# Designing a nanobody against a Wbl-type protein

Acidic side chains and greasy ones ask for different things from a binding partner. A carboxylate needs compensation for any water it gives up, while a hydrophobic patch needs a close-fitting cover. The site used here, on a 4Fe-4S Wbl-type domain-containing protein from Intrasporangiaceae, held both kinds side by side.

Target sequence: MGIGIDEFLEKRVRDDERLGREALAKMPTEDSRLLEASDGRVSATGWRILRDAALKREMIFSHDDYLELPADGRPPVVECVTCRELYPCQSLRIAVAVYADHPTYNPAWRPFEPDTRAD

Starting nanobody: QVQLQESGGGLVQAGGSLRLSCAASGTDISSYQTGWYRQAPGKEREFVATIGRYGRTNYADSVKGRFTISRDNAKNTVYLQMNSLKPEDTAVYYCAVHLDSYSPDLYWGQGTQVTVSS

Modelled complex:
Amino acid sequence: MGIGIDEFLEKRVRDDERLGREALAKMPTEDSRLLEASDGRVSATGWRILRDAALKREMIFSHDDYLELPADGRPPVVECVTCRELYPCQSLRIAVAVYADHPTYNPAWRPFEPDTRAD
Amino acid sequence: QVQLQESGGGLVQAGGSLRLSCAASGTDISSYQTGWYRQAPGKEREFVATIGRYGRTNYADSVKGRFTISRDNAKNTVYLQMNSLKPEDTAVYYCAVHLDSYSPDLYWGQGTQVTVSS
Repeated sequence: MGIGIDEFLEKRVRDDERLGREALAKMPTEDSRLLEASDGRVSATGWRILRDAALKREMIFSHDDYLELPADGRPPVVECVTCRELYPCQSLRIAVAVYADHPTYNPAWRPFEPDTRAD
Repeated sequence: QVQLQESGGGLVQAGGSLRLSCAASGTDISSYQTGWYRQAPGKEREFVATIGRYGRTNYADSVKGRFTISRDNAKNTVYLQMNSLKPEDTAVYYCAVHLDSYSPDLYWGQGTQVTVSS
């Protein structure tokens, strides 16, 4: 049974948020705060997971679907509201691809090849 | 079952204003794109404005700067504020919701007549 790309990503993000919080709960509280405040380059594993999850939530929010109804009678298409590419857009596909080894990942969501055309 | 009820249409002189309402039941409208569309006599139904589930709005060029779409999530209602109305805005105005990101299908209301006299 297929689910939408945004629903899949939110479920994976929810899983990651749980794992990140569990990892932080195993660290001494003072140490986890110090790592977070140090220089921003080195974070405890739990904090890195939570920050990546936050980025992915922003991708879901920003790259929402949008239905275009052309005035000229062309067939309507569903686009990304920000990119105006066919939904799901390349940016959302890239964010989701970090979970491509998950059993419910749909290969049709694979990111497009980078544009390497000479023209 | 999704139901959309438009209201607020009527007769108004050119330069006037109207506010249309689209009250939804059977779905949480804040979870989906909702839009306003219009159909003038003898013409195809055309896009007017949309508001996405995260609040992003889009407008047809012919109404930019004059119309504003908004949503009240607590009332499960979408609005279209129409200012500086022109006779060319005369049409039946329909509210529609886009429930499935992978289908271009819209669920339509019954429509409300807007007539702008010169």

Residues are numbered sequentially along each chain, without an antibody numbering scheme. All structures and outcomes below were computed with a structural model and remain unverified by experiment. Each variant was made from the best design so far, called the baseline, and compared with it. Substitutions always refer to the nanobody.

1. The first variant was S101R, in CDR3. The serine hydrogen-bonded to target D65 and lay against target Y87. Predicted binding was improved, and this variant became the baseline. The arginine kept contact with D65 and formed a salt bridge with target D6. A long, positively charged side chain probably suited these neighbouring carboxylates better than a short, neutral one.

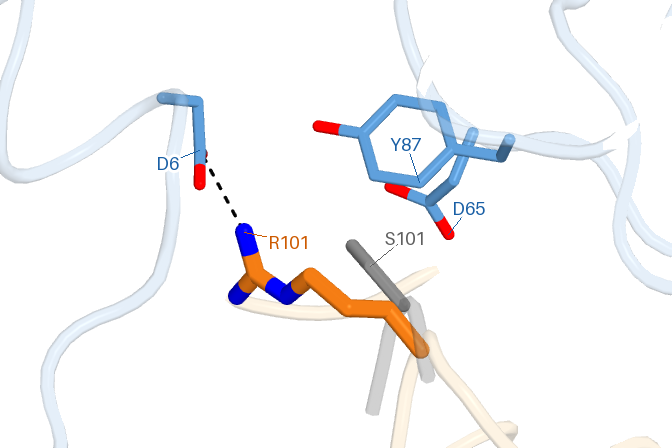
S101R with target D6, D65 and Y87, showing the old side chain in gray, the new one in orange and target residues in blue. Only one of the repeated predictions is pictured each time, with dashes for its possible hydrogen bonds; only those that persist from model to model count as bonds in the text.

2. R101V put a small, branched hydrophobe in place of the arginine that paired with target D6 and touched D65. Predicted affinity decreased, so the arginine stayed. The model could not place this nanobody reliably, leaving no contacts to interpret, but valine has no means of compensating an acidic partner.

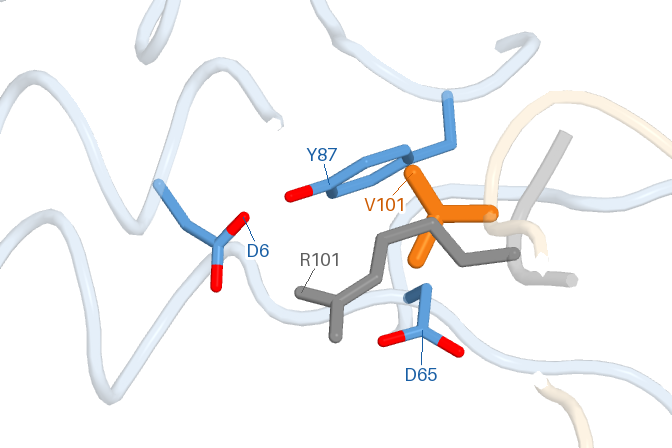
R101V with target D6, D65 and Y87.

3. T50L changed a CDR2 threonine that only grazed target Y66 and L67. The substitution was predicted to be neutral and was not carried forward. Leucine settled against Y66, and the nanobody's framework residue Y37 gained a hydrogen bond to the backbone of target L69. These extra contacts apparently brought no net advantage.

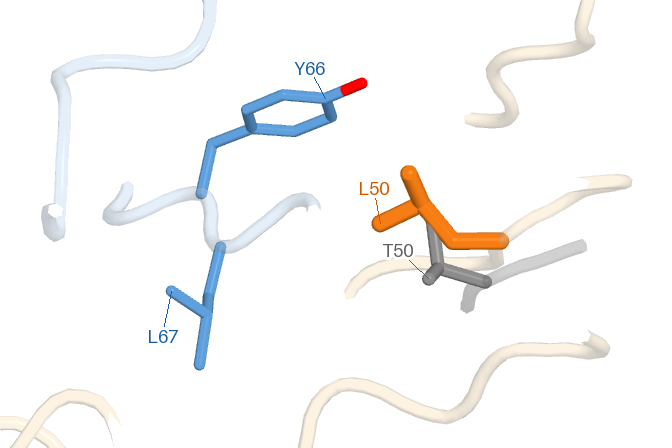
T50L beside target Y66 and L67.

4. D105E lengthened a CDR3 aspartate that had only marginal contact with target L67. Predicted binding was unchanged, and the baseline kept its aspartate. Glutamate made the same glancing contact, which suggested that this position lay at the edge of the interface.

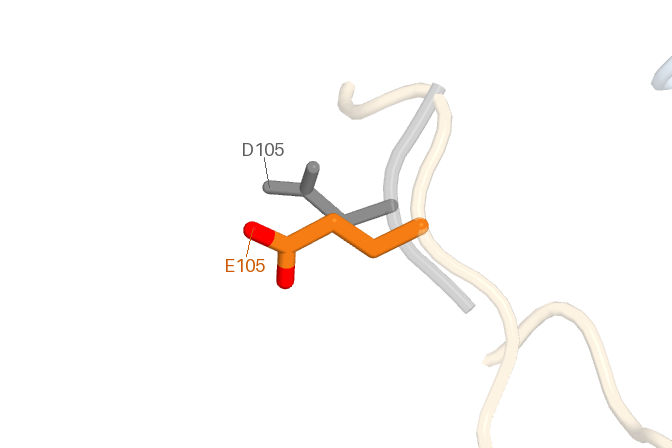
D105E, with no target residue close enough to be drawn.

5. R101K exchanged one basic residue for another, replacing the arginine that engaged target D6 and D65. Predicted affinity held steady, and arginine was retained. Lysine formed salt bridges with both aspartates and also rested against target Y87. The useful feature therefore seemed to be a positive charge on a long, flexible arm, which either residue could supply.

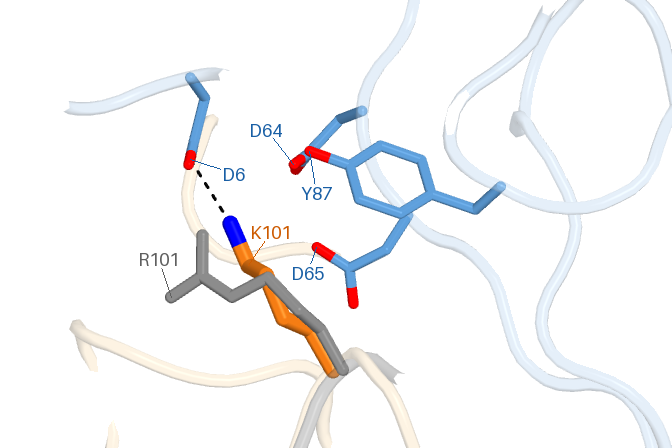
R101K among target D6, D64, D65 and Y87.

6. R101Y introduced an aromatic ring where the arginine met target D6 and D65. This was predicted to diminish binding sharply, and the variant was dropped. No dependable arrangement of the complex emerged. Tyrosine lacks the positive charge, and its rigid bulk may have been an additional burden that valine did not impose.

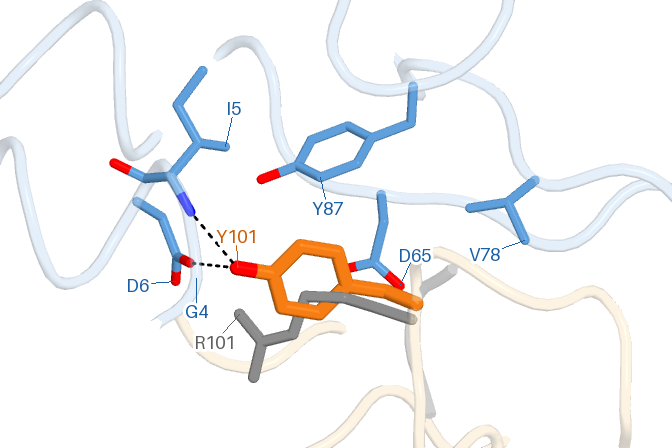
R101Y with target G4, I5, D6, D65, V78 and Y87.

7. H98L replaced a CDR3 histidine that lay against target L67 and V78. The predicted effect on binding was neutral, so histidine remained. Leucine kept only the L67 contact, and the surrounding interface shifted. The nanobody's Q33, F47 and Y54 gained contacts with the target's D65 backbone, Y66 and D6, respectively. Meanwhile, nanobody R53 lost its salt bridges to target D64 and D65, and Y54 left target F61. Gains and losses may have roughly cancelled.

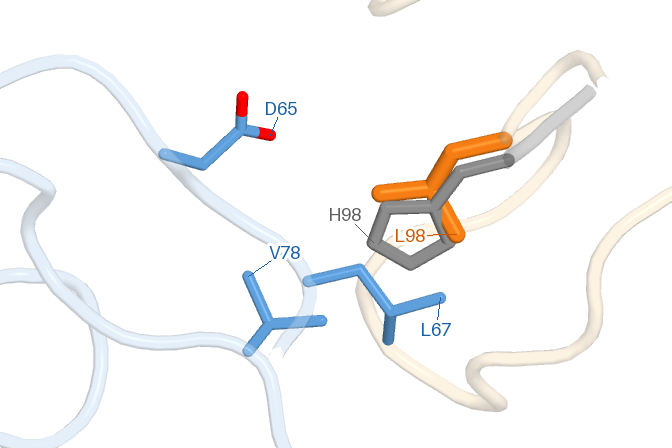
H98L near target D65, L67 and V78.

8. Q33E+R53H+Y54Q changed CDR1 and CDR2 together. Q33 had hydrogen-bonded to the backbone of target L67, R53 had formed salt bridges with target D6, D64 and D65, and Y54 had covered target I60, F61 and D64. The combination was predicted to be strongly deleterious and was discarded. The model found no trustworthy binding position. Adding an acid, losing a cation and removing an aromatic ring could each have hurt here, and their effects could not be separated.

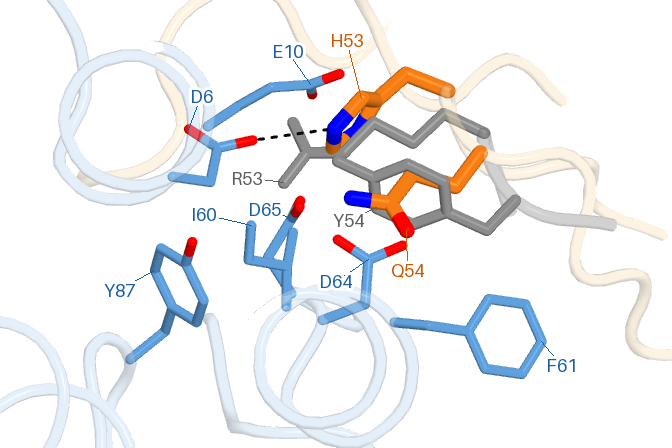
The R53H and Y54Q substitutions with target D6, E10, I60, F61, D64, D65 and Y87.

9. Y54L put an aliphatic side chain in place of the tyrosine lying across target I60, F61 and D64. Predicted binding was reduced, and the baseline stood. Leucine reached only F61, and nanobody R53 lost its salt bridge to target D65. A broad, flat ring probably covered this stretch of the target better than a smaller, branched group could.

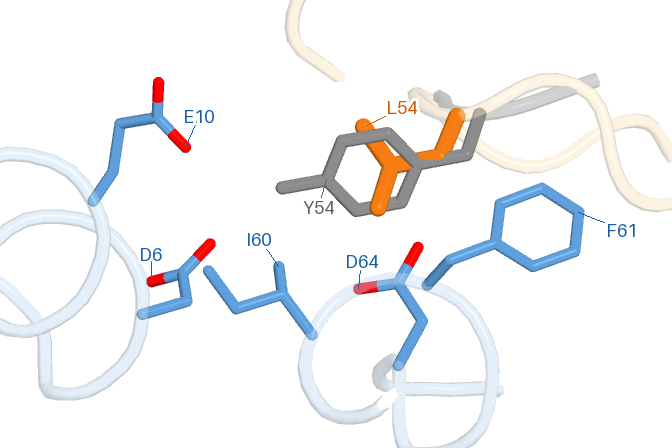
Y54L with target D6, E10, I60, F61 and D64.

10. R101P substituted proline for the arginine in contact with target D6 and D65. Predicted affinity decreased, and proline was not adopted. It touched target Y87 but neither aspartate. New contacts arose elsewhere, from nanobody F47 to target Y66, R53 to target Y87 and Y54 to target D6. These apparently did not make up for the missing charge, and proline may also have constrained the loop.

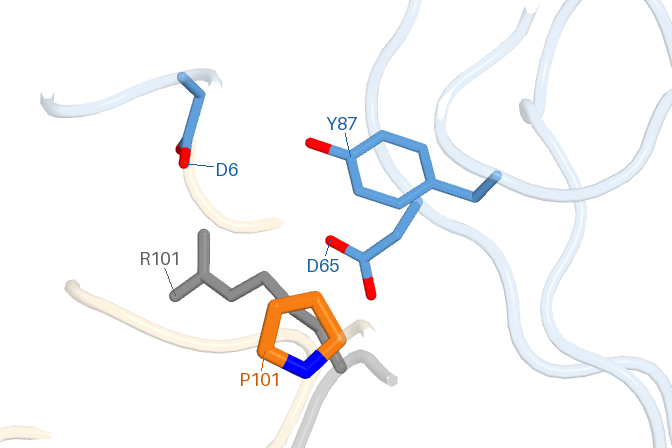
R101P near target D6, D65 and Y87.

11. Y54F removed just the hydroxyl from the tyrosine that covered target I60, F61 and D64. The substitution was predicted to boost binding and entered the baseline. Phenylalanine preserved those contacts, although nanobody R53 again lost its salt bridge to target D65. That loss had also accompanied leucine, so ring coverage was the likelier difference between the two. The contacts did not explain the gain over tyrosine, but the hydroxyl may have been costly to partly bury.

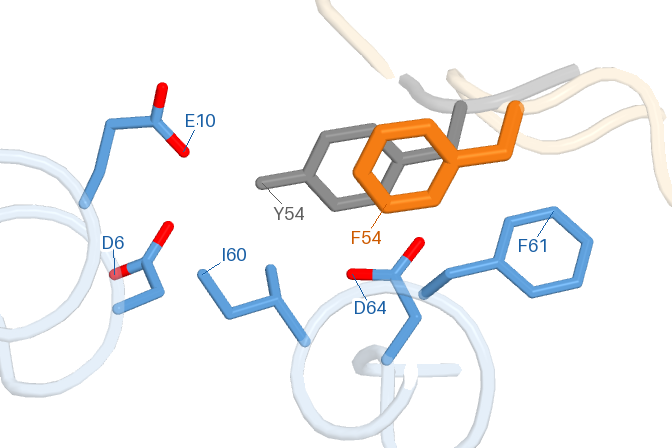
Y54F with target D6, E10, I60, F61 and D64.

12. H98F placed a larger, nonpolar ring where the histidine touched target L67 and V78. Predicted binding was reduced, so histidine was kept. Phenylalanine met the same residues, but other parts of CDR3 lost their hold. Nanobody Y102 gave up its hydrogen bond to the target's I5 backbone and its contact with Y87, and nanobody P104 left target P76. Since leucine had been tolerated, the ring's bulk was a more likely cause than its hydrophobicity.

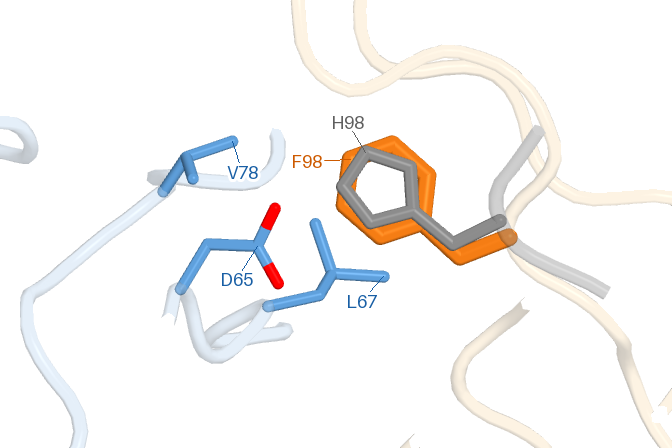
H98F beside target D65, L67 and V78.

13. Q33E+F54N+R56L was another combination spanning CDR1 and CDR2. Q33 had touched target L67 and hydrogen-bonded to its backbone, while F54 had covered target I60, F61 and D64. R56 had lain along target F61 and V81, with a hydrogen bond to the F61 backbone. Predicted affinity decreased steeply, and none of the substitutions was kept. The modelled complex was too uncertain to interpret. Like variant 8, this one added an acid, removed an arginine and lost the ring at position 54, so no single substitution could be blamed.

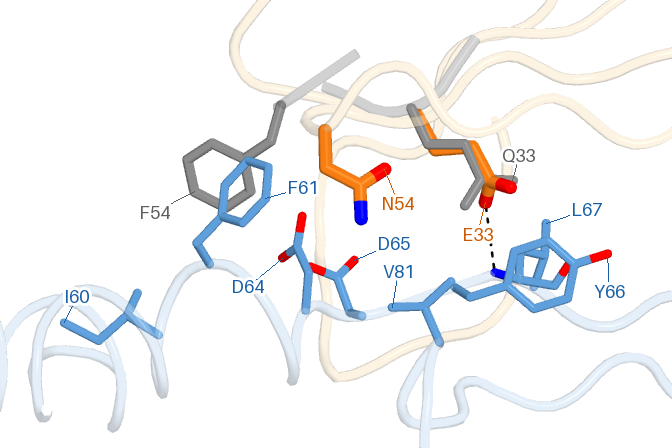
The Q33E and F54N substitutions with target I60, F61, D64, D65, Y66, L67 and V81.

14. D105N removed the charge from the aspartate that brushed target L67. Predicted binding was unchanged, and so was the baseline. Asparagine made no consistent contact with the target, although neighbouring nanobody P104 picked up target V77. Together with variant 4, this suggested that neither charge nor a small change in length mattered much here.

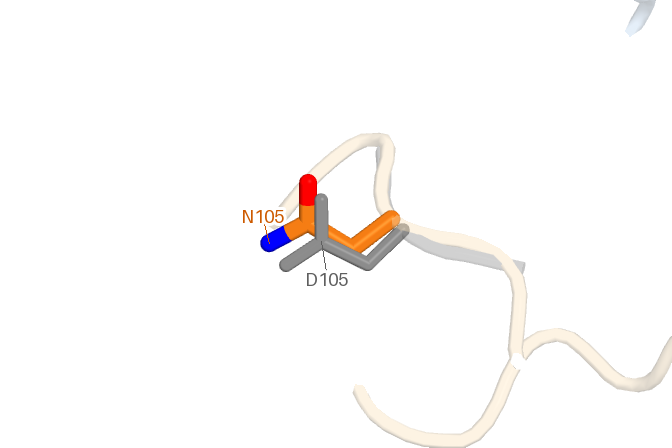
D105N, with no target residue near enough to be shown.

15. R56F replaced the CDR2 arginine that touched target F61 and V81 and hydrogen-bonded to the F61 backbone. It was predicted to be deleterious and was set aside. Phenylalanine still contacted both residues but could not supply the hydrogen bond, and a new one between nanobody N58 and target R84 did not appear to compensate. Arginine's value probably came from combining a nonpolar stem with a charged, hydrogen-bonding tip.

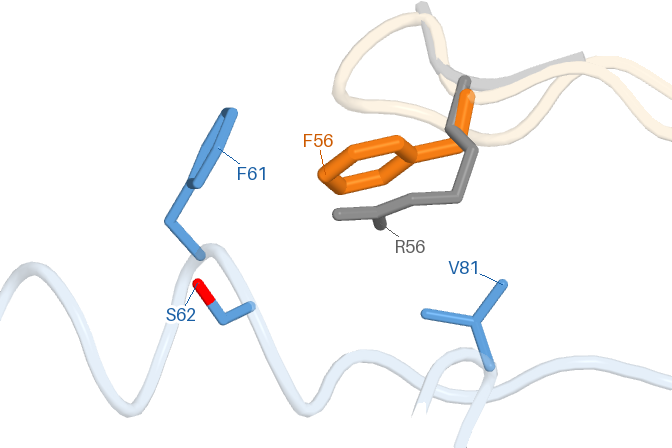
R56F with target F61, S62 and V81.

16. P104Y put a large aromatic residue in place of the CDR3 proline resting on target P76. Predicted binding was greatly reduced, and the proline stayed. Tyrosine itself touched more of the target, spanning P76, V77 and V78, and nanobody R101 gained a hydrogen bond to target Y87. However, nanobody H98, R101 and Y102 lost their close packing with target V78, D65 and G4, respectively. The added bulk, or the loss of proline's rigidity, probably unsettled the loop.

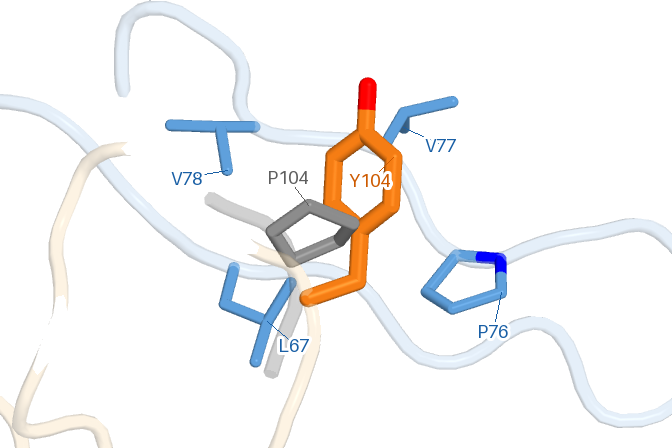
P104Y with target L67, P76, V77 and V78.

17. R101N offered a shorter, neutral amide in place of the arginine, which in this baseline formed salt bridges with target D6 and D65. Predicted affinity decreased, and arginine was retained. Asparagine hydrogen-bonded to D6 and touched target D65 and Y87. Nanobody H98 gained a hydrogen bond to D65, while nanobody Y102 traded its contact with Y87 for a hydrogen bond to target W109. Neutral hydrogen bonds seemed a poor substitute for charge pairing, in keeping with the other variants at this position.

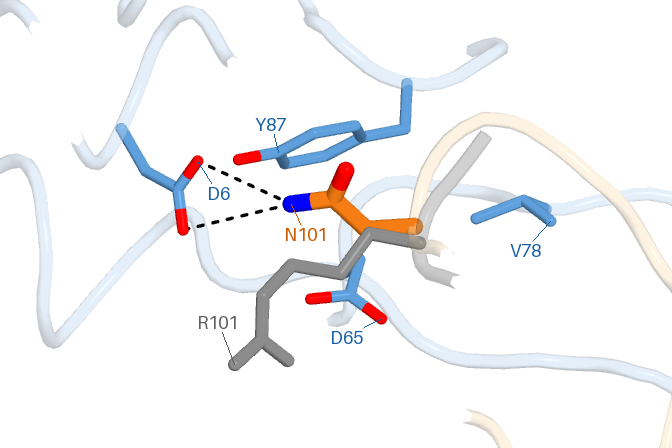
R101N among target D6, D65, V78 and Y87.

18. Y102F+D105E+L106F combined substitutions within CDR3. Y102 had contacted target G4, I5 and Y87 and hydrogen-bonded to the I5 backbone. D105 had grazed target L67, and L106 had sat against it. The combination was predicted to be beneficial and became the baseline. F102 only skimmed G4 and E105 remained peripheral, whereas F106 covered both L67 and target L69. Nanobody Y37 gained a hydrogen bond to the L69 backbone, R56 a hydrogen bond to target T82, and R101 a salt bridge to target D64. Better coverage of the leucines was a plausible contributor, and D105E alone had been neutral on an earlier baseline, but no substitution could be credited individually.

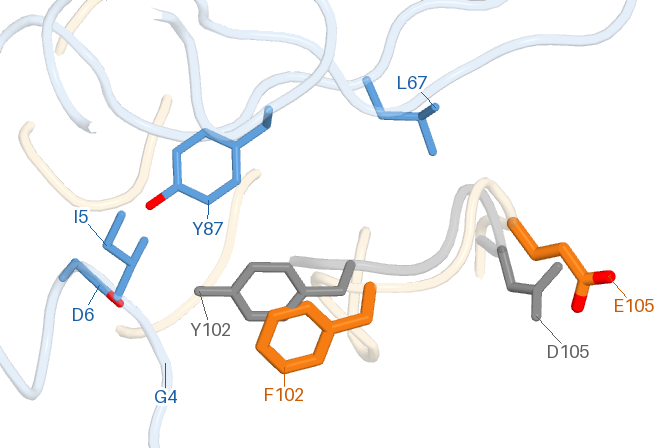
The Y102F and D105E substitutions with target G4, I5, D6, L67 and Y87.

The best design overall was variant 18, carrying Y54F+S101R+Y102F+D105E+L106F. Its predicted binding was greatly improved over the starting nanobody, and its interface was modelled with confidence.

Final sequence: QVQLQESGGGLVQAGGSLRLSCAASGTDISSYQTGWYRQAPGKEREFVATIGRFGRTNYADSVKGRFTISRDNAKNTVYLQMNSLKPEDTAVYYCAVHLDRFSPEFYWGQGTQVTVSS

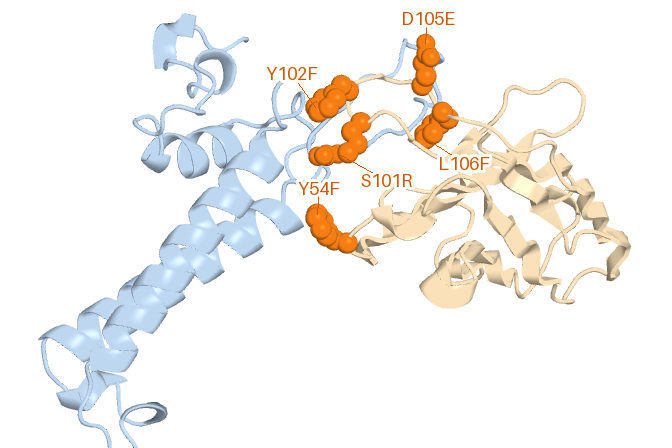
The whole final complex, with the target in pale blue, the nanobody in pale orange and side chains that differ from the start as orange spheres.

For this target, the predictions favor positive charge facing the acidic cluster of D6, D64 and D65. Nanobody R53 and R101 supplied it in the final design. Position 101 gave the clearest evidence, with arginine and lysine performing alike and every uncharged residue tried falling short. Beside that cluster, the predictions favor an aromatic ring at nanobody position 54 to cover target I60 and F61, preferably phenylalanine. At position 56, near target V81 and T82, they favor arginine over a purely nonpolar ring.

The rest of the modelled interface followed the target's Y66 to L69 stretch and nearby P76 and V78. Nanobody Q33 and Y37 hydrogen-bonded to the backbone of that stretch, while Y37, F106 and W108 gathered around target L69, though these positions were never changed alone. The predictions favor a moderately sized residue at nanobody position 98 and proline at 104, whereas positions 50 and 105 tolerated the modest substitutions tried. They argue against removing the charge at 101, losing the ring at 54, or adding bulky aromatics at 98 and 104, where the new side chain's own contacts came at the expense of its neighbours'.